A phenylalanine at the end of a helix is the only aromatic residue in this binding site. It belongs to the target, an HPr-rel-A system PqqD family protein from Alphaproteobacteria, and the sequence shown may be a single domain of it. The binder was a nanobody, numbered here sequentially along its chain. All structures and binding outcomes below were computed, and none came from an assay.

Target: MPDPAYRAAPPGALRVEPLGEVTAIFDRRSVQTHLVVSPMPEILEAMGTGDCDAATLAARLAARFDLDGAADVGAILNERLGELAAMGLVERA

Starting nanobody: QVQLVESGGGLVQAGGSLRLSCAASGSISSFKKVGWYRQAPGKQRELVAAILLGELIKYADSVKGRFTLSRDNAKNTVYLQMNSLKPEDTAVYYCNVERSGEYWGQGTQVTVSS

In silico complex, binder last:
């Protein structure tokens, strides 16, 4: 089966505010605030506006961070994408 | 500005173990990278192990299976457990972090005798 693909919230739906140790993400659509840590903000930033699966996301993150040779990147990113989906910050495409 | 305090280096016989610690002046879960590099005399500094983006772990091939990187978020400390040490592991080990810039510790000497 193909890997699951996800899509981030539409442009302008989220207000992202770093608060030192955590990042607050306000979702204007639900009027909810989520407190998250790495890699959640980095994932949302790297997803962009189109459909994105874990493999594509890993490649984009590796371009910014030295992830070559890191273990279990795809599995970890799939899990984090699922958690973001449970928060409503991304959706299954 | 990030301050890094390293400890745990020393002299050990081949086959022995050491544990390096690096305490950071900030939450290690907010760092894009935290880990260890090493530099032997006359050689380039090389990555040993790192936690990337808070949870992704990378090891140099030469240390896989022997070294274990771990963290204690409550103490903002990262540890490098070094087992089955070999003379070629002899180097100065540096704690390294990246957030809005790159920061390095002063280094701690690890010497592995035959």
């Amino acid at each position: 089966m193909p890997d699951p693909a996800y899509r981030a919230a539409p442009p302008g739906a989220l207000r992202v505010e770093p608060l030192g140790e955590v990042t607050a993400i306000f979702d204007r659509r639900s009027v909810q605030t989520h407190l998250v840590v790495s890699p959640m903000p980095e994932i949302l930033e790297a997803m962009g506006t189109g459909d994105c699966d874990a493999a594509t996301l890993a490649a984009r993150l590796a371009a910014r961070f030295d992830l070559d040779g890191a273990a279990d990147v795809g599995a970890i990113l799939n899990e984090r994408l699922g958690e973001l989906a449970a928060m409503g910050l991304v959706e299954r495409a | 500005q990030v301050q890094l305090v390293e400890s745990g280096g020393g002299l050990v016989q081949a086959g022995g173990s050491l544990r390096l610690s690096c305490a950071a002046s900030g939450s290690i879960s907010s760092f894009k990278k935290v880990g260890w590099y090493r530099q032997a005399p006359g050689k380039q500094r090389e990555l040993v192990a790192a936690i990337l983006l808070g949870e992704l772990i990378k090891y140099a091939d030469s240390v896989k299976g022997r070294f274990t990187l771990s963290r204690d978020n409550a103490k903002n400390t990262v540890y490098l457990q070094m087992n089955s040490l070999k003379p070629e592991d002899t180097a100065v080990y540096y704690c390294n972090v990246e957030r809005s810039g790159e920061y390095w510790g002063q280094g701690t000497q690890v010497t592995v005798s035959s």

That phenylalanine, Phe65, preceded a target loop running from Asp66 to Val73. In the starting model, the nanobody met this region mainly through its CDR2 loop, while Ser27 and Ser30 in CDR1 touched the target's Glu21. Each step swapped one or more nanobody residues in the current lead, which at first was the starting design.

The first step was Leu53Asp, in CDR2, where the leucine rested against the target's Glu42, Leu61 and Phe65. Applied to the current lead, it was predicted to disfavor binding strongly. The variant had no reliable pose, but aspartate probably suffered from placing a negative charge beside both hydrophobic side chains and an acidic one.

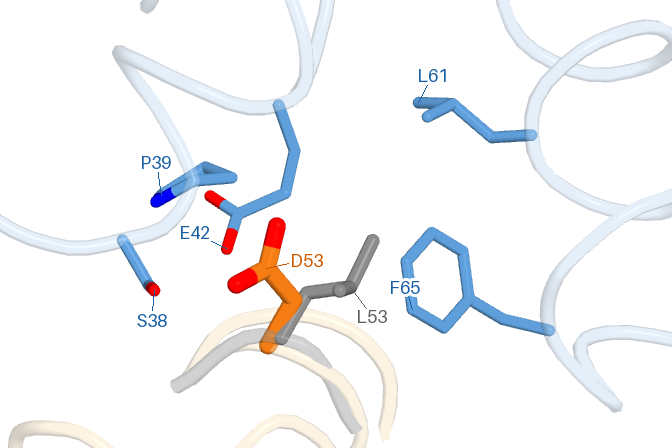
Leu53Asp overlaid on the earlier pose near Glu42, Leu61 and Phe65, with the old side chain gray, the new one orange and target residues blue. These views use one predicted model apiece and draw its polar contacts as dashes; only those that persist from model to model count as bonds in the text.

The next step combined Ser27Arg, Leu53Thr and Leu56Val. Ser27 touched the target's Glu21, Leu53 lay by Phe65, and Leu56 in CDR2 met Leu67, Val73 and Ile76. The predicted effect was much weaker binding, and no dependable pose emerged. Two shorter, beta-branched side chains may have left hydrophobic surface uncovered, although the three swaps could not be judged separately.

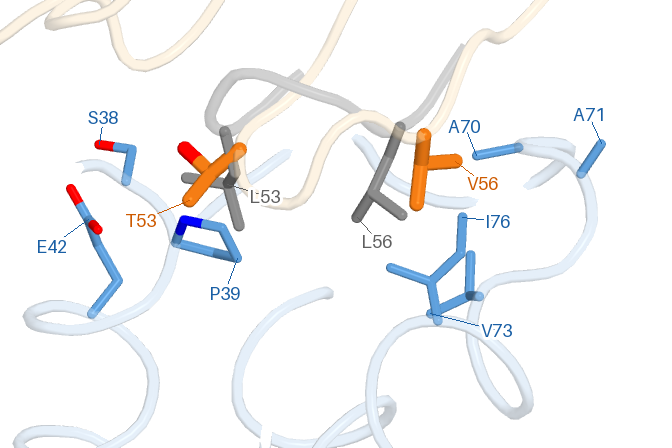
Leu53Thr and Leu56Val overlaid on the earlier pose, with the target's Pro39, Glu42, Val73 and Ile76.

Glu55Gln altered a CDR2 glutamate that lay against the target's Pro39 and Ile76 and formed a salt bridge with Arg80. Predicted affinity went down, and the binding geometry became uncertain. Glutamine has nearly the shape of glutamate without its charge, which pointed to the lost salt bridge as the cause.

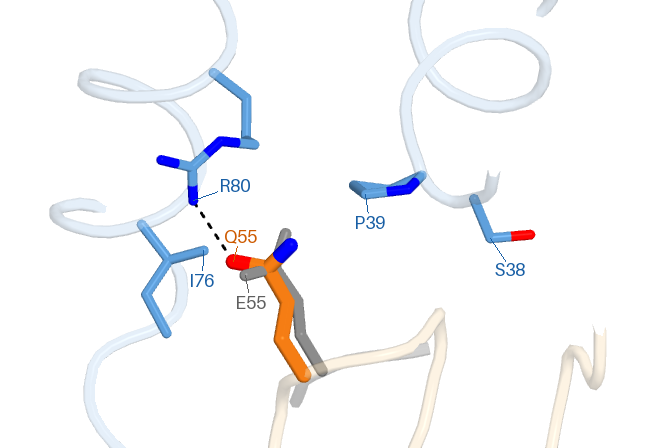
Glu55Gln beside the target's Pro39, Ile76 and Arg80.

Leu52Asn replaced the CDR2 leucine that leaned on the target's Leu67. Made in the current lead, it disfavored binding in the prediction and left no trustworthy pose. Asparagine is similar in size but polar, and its amide was probably a poor partner for a hydrocarbon side chain.

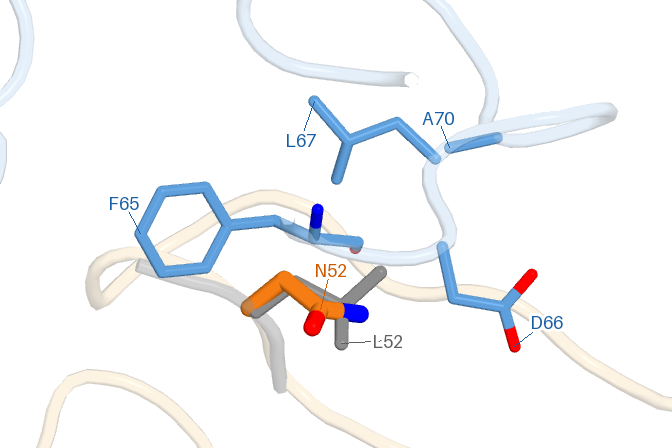
Leu52Asn near the target's Phe65, Asp66 and Leu67.

Leu53Met and Leu56Asp came together, changing the leucines that faced the target's Phe65 and Val73, respectively. The expected result was far weaker binding, with no clear placement on the target. Methionine stayed hydrophobic but changed shape, while aspartate brought charge to a nonpolar patch, so either could have contributed.

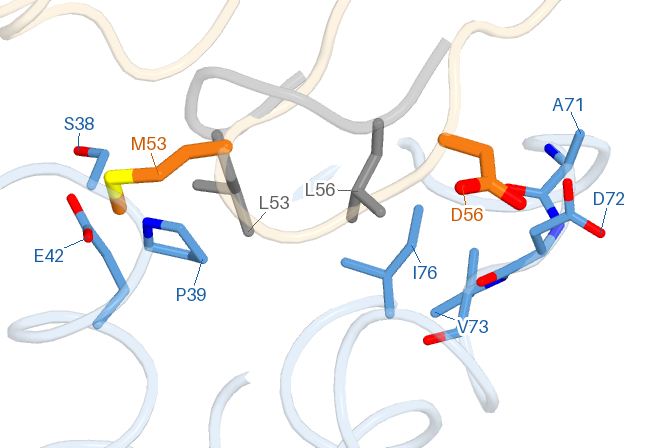
Leu53Met and Leu56Asp overlaid on the earlier pose, with the target's Pro39, Glu42, Val73 and Ile76.

Another step joined Leu53Val, Glu55Met and Leu56Glu, covering both of those leucine contacts and the bridge to the target's Arg80. Computed affinity fell sharply, and the complex could not be modelled with confidence. Two hydrophobic contacts and a charge pair had changed at once, and the new glutamate at 56 evidently did not make up for them.

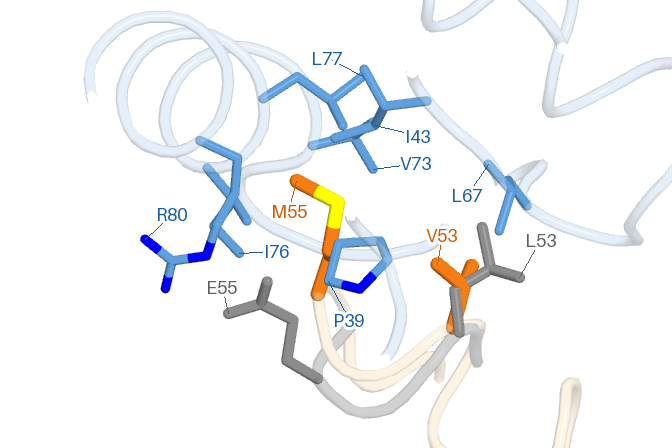
Leu53Val and Glu55Met overlaid on the earlier pose, with the target's Pro39, Ile76 and Arg80.

Glu55Thr returned to the glutamate paired with the target's Arg80. In the current lead, this swap was predicted to disfavor binding, and it gave no settled pose. Threonine is short and neutral, so, like glutamine, it presumably could not replace the charge pairing.

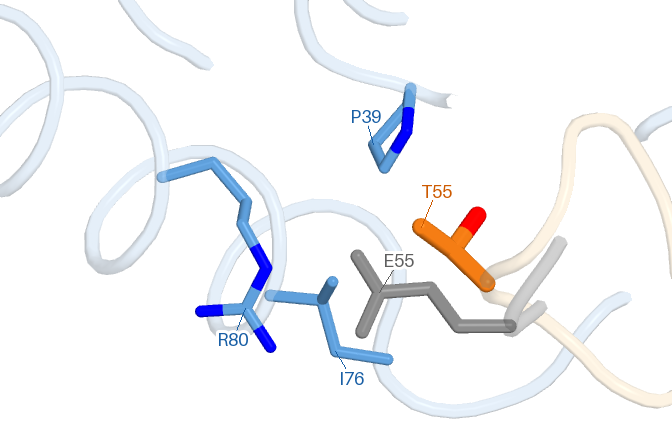
Glu55Thr overlaid on the earlier pose near the target's Pro39, Ile76 and Arg80.

Leu53Phe, Ile57Lys and Glu98Arg followed. Leu53 sat against the target's Glu42, Leu61 and Phe65, Ile57 in CDR2 shared a backbone hydrogen bond with Ala71, and Glu98 in CDR3 had no lasting contact. The computed consequence was much weaker binding, without a credible pose. The ring may have been too bulky at 53, but the two new positive charges could also have mattered.

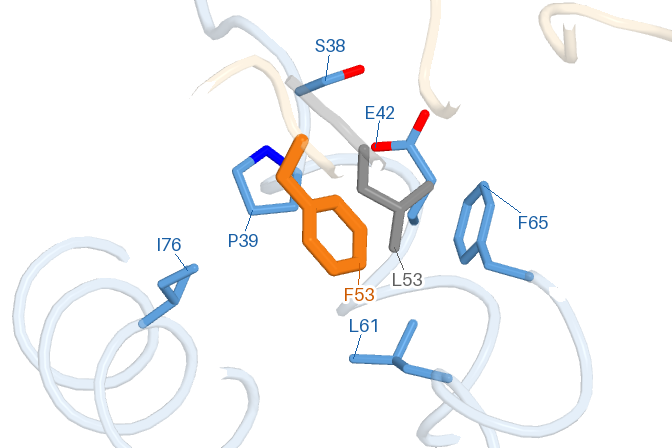
Leu53Phe among the target's Pro39, Glu42, Leu61 and Phe65.

The following step brought Lys32Asn, Leu52Ile and Ile57Tyr. Lys32 in CDR1 had no steady partner, Leu52 touched the target's Leu67, and Ile57 bonded to the backbone of Ala71. Predicted affinity went up, and this variant became the current lead.

Asn32 now lay against the target's Phe65, Ile52 kept the Leu67 contact, and Tyr57 preserved the backbone bond, which needs no particular side chain. The nanobody's Ser29 also gained a hydrogen bond to Glu21, and its Leu53 reached Pro39. Fuller coverage around Phe65 was a plausible reason, though no swap could be credited alone.

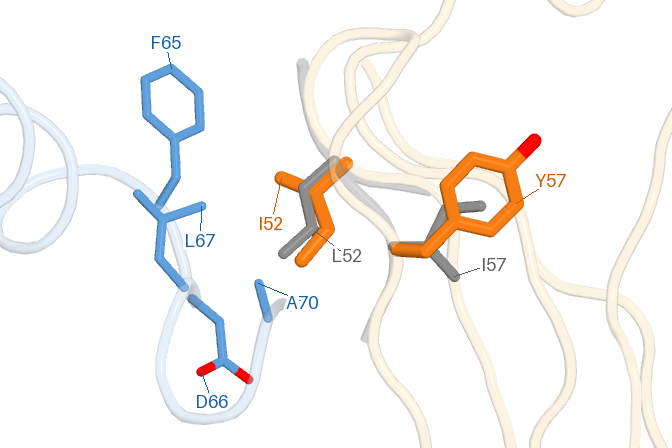
Leu52Ile and Ile57Tyr, with the target's Phe65, Asp66, Leu67 and Ala70.

Lys58Phe replaced a CDR2 lysine that formed a salt bridge with the target's Asp66, hydrogen-bonded to the backbone of Asp68, and touched Asp68 and Ala70. Applied to the current lead, it was predicted to favor binding and was carried forward.

The pose shifted, and the ring settled among the target's Ala62, Leu67, Ala71 and Val73. The nanobody's Lys33 gained contact with Phe65 and a hydrogen bond to its backbone, while framework Leu47 met Leu67. Ser27 and Ser29 lost hydrogen bonds to Glu21, and Leu56 left Leu67. Burying a ring in this hydrophobic patch apparently outweighed the polar contacts given up.

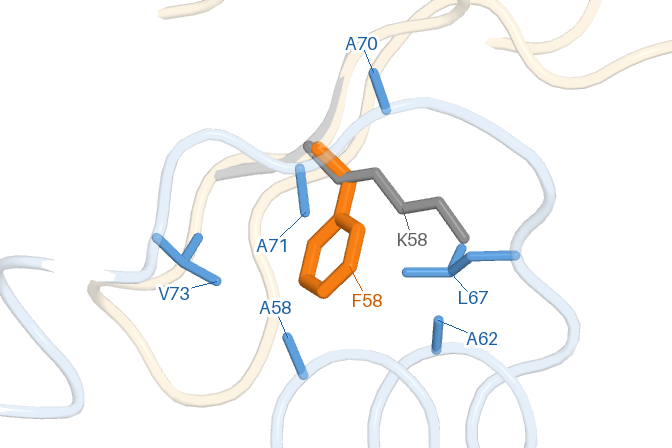
Lys58Phe, with the old binder overlaid on the new pose, among the target's Ala62, Leu67, Ala71 and Val73.

Next came Glu55Tyr, Tyr57Phe and Phe58Leu. Glu55 still paired with the target's Arg80, Tyr57 now only grazed Ala71 and Val73, and Phe58 occupied its hydrophobic patch. The modelled effect was far weaker binding, and the pose could not be established. Losing the salt bridge had been costly before, and the smaller side chain at 58 may have added to the penalty.

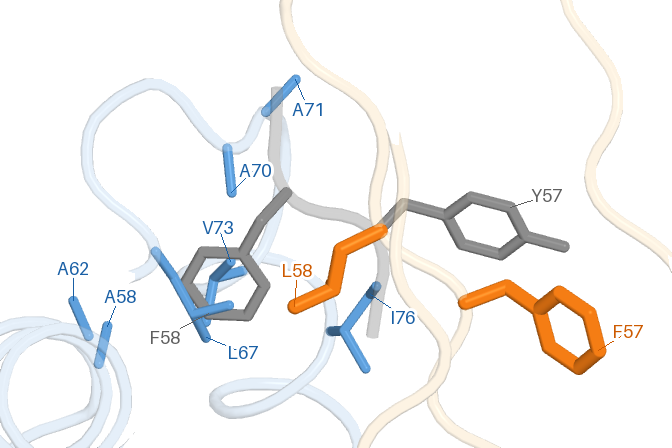
Phe58Leu and Tyr57Phe, with the target's Ala62, Leu67, Ala71 and Val73.

Leu53Ala trimmed the leucine that now touched the target's Pro39, Glu42 and Phe65. Modelled affinity dropped steeply, leaving no reliable pose. Alanine adds no charge, so this result suggested that the leucine's nonpolar bulk was itself needed.

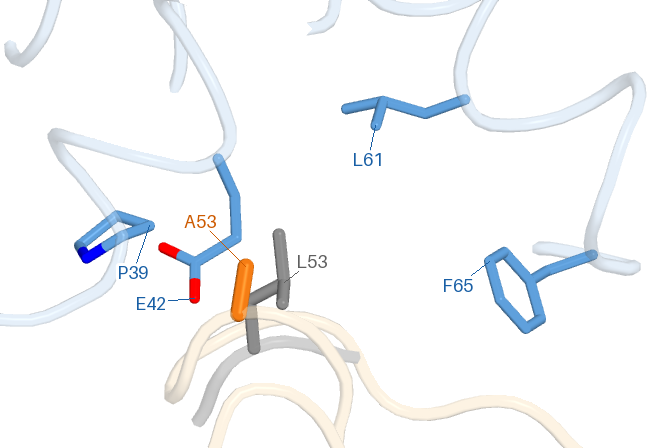
Leu53Ala near the target's Pro39, Glu42, Leu61 and Phe65.

Leu53Ile and Glu55Gly changed that same leucine along with the partner of the target's Arg80. Introduced into the current lead, the pair was predicted to disfavor binding heavily, and no convincing complex emerged. Glycine removed the salt bridge and probably loosened the loop, so the result could not show whether isoleucine alone would have been tolerated.

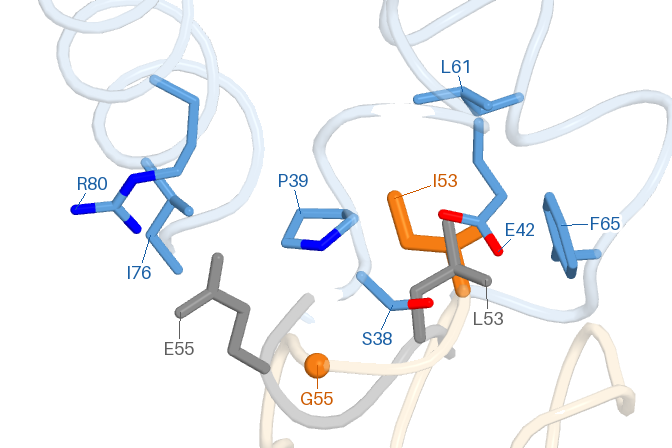
Leu53Ile and Glu55Gly, with the target's Pro39, Glu42, Phe65 and Arg80.

Tyr59Asn and Glu98Met changed two lightly engaged residues: Tyr59 in CDR2 brushed the target's Gly69 and Ala70, and Glu98 skimmed Phe65. The predicted effect was stronger binding, and the variant became the current lead.

Asn59 made a backbone-to-backbone hydrogen bond with the target's Ala70, and Met98 rested against Phe65. The smaller residue may have let the backbones approach, while methionine suits an aromatic face better than a carboxylate does. Their separate contributions remained unknown.

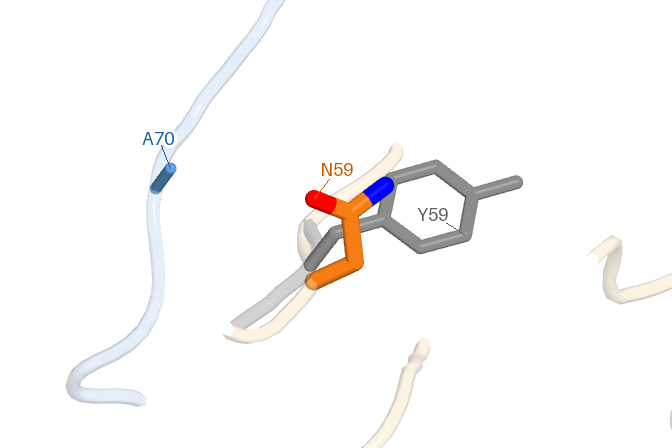
Tyr59Asn beside the target's Ala70.

Asn32Leu was then paired with Tyr57Ile. Asn32 touched the target's Phe65, and Tyr57 lay loosely along Ala70 to Val73. Predicted affinity declined, so the lead was kept. Leu32 still met Phe65, Ile57 made faint contact with Asp72 and Val73, and the nanobody's Phe58 gained contact with Val73. These modest changes did not explain the decline.

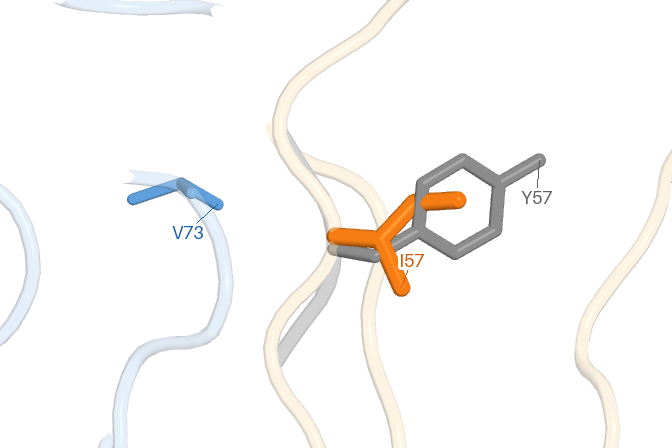
Tyr57Ile beside the target's Val73.

Glu55Ile and Tyr57Ile altered the salt bridge to the target's Arg80 and the tyrosine's light contact with the loop. Applied to the current lead, they strongly disfavored binding in the prediction, and no firm pose was found. Isoleucine might suit the target's Pro39 and Ile76, but it cannot pair with arginine, which probably accounted for part of the loss.

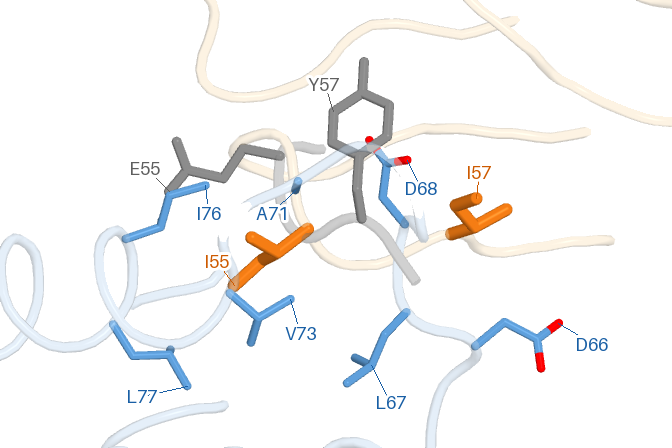
Glu55Ile and Tyr57Ile, with the target's Ala71, Val73, Ile76 and Leu77.

Leu56Asp and Tyr57Asp replaced a leucine now touching the target's Val73 and Leu77 and a tyrosine skirting Ala70 to Val73. The expected effect was much weaker binding, with the pose unresolved. Two carboxylates beside hydrophobic residues and the target's Asp72 plausibly brought both a desolvation cost and repulsion.

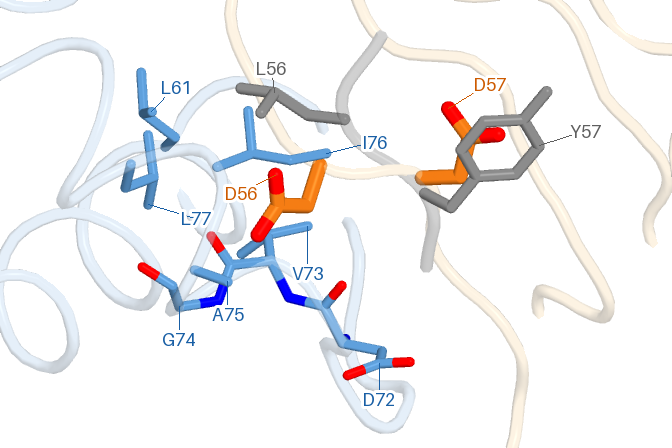
Leu56Asp and Tyr57Asp overlaid on the earlier pose, with the target's Asp72, Val73, Ile76 and Leu77.

The best design overall carried Lys32Asn, Leu52Ile, Ile57Tyr, Lys58Phe, Tyr59Asn and Glu98Met. It was predicted to bind far better than the starting nanobody, with moderate confidence in the modelled interface.

Final nanobody: QVQLVESGGGLVQAGGSLRLSCAASGSISSFNKVGWYRQAPGKQRELVAAIILGELYFNADSVKGRFTLSRDNAKNTVYLQMNSLKPEDTAVYYCNVMRSGEYWGQGTQVTVSS

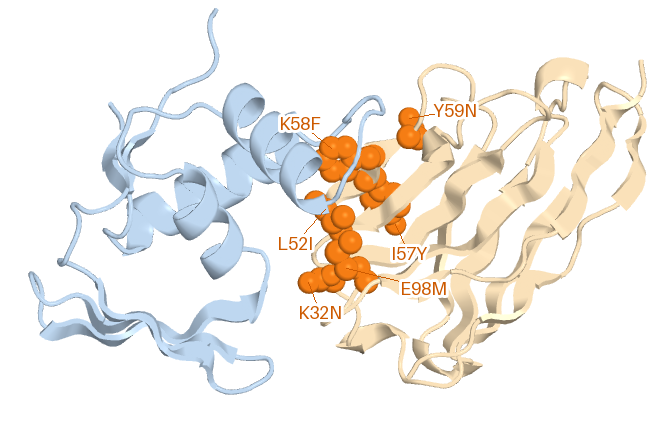
The whole final complex, with the target pale blue, the nanobody pale orange and side chains that differ from the start as orange spheres.

For this target, the predictions favored a largely hydrophobic CDR2 with one well-placed negative charge. That meant leucine at nanobody position 53 against the target's Pro39, Glu42 and Phe65, and glutamate at 55 paired with Arg80. Position 58 did better with phenylalanine, against Ala62, Leu67 and Ala71, than with a salt-bridging lysine. Position 52 suited a branched hydrophobic residue facing Leu61, Phe65 and Leu67. Leucine at 56 covered Val73 and Leu77, though it was never swapped alone.

Around this core, the best model surrounded the target's Phe65 with the nanobody's Asn32, Lys33 and Met98, and placed Leu47 against Leu67. Hydrogen bonds ran from Lys33, framework Tyr37 and Asn59 to the target backbone at Phe65, Asp66 and Ala70, respectively. The predictions argued against shrinking or charging position 53, neutralizing 55, or making 52 polar, and, less directly, against acidic residues at 56.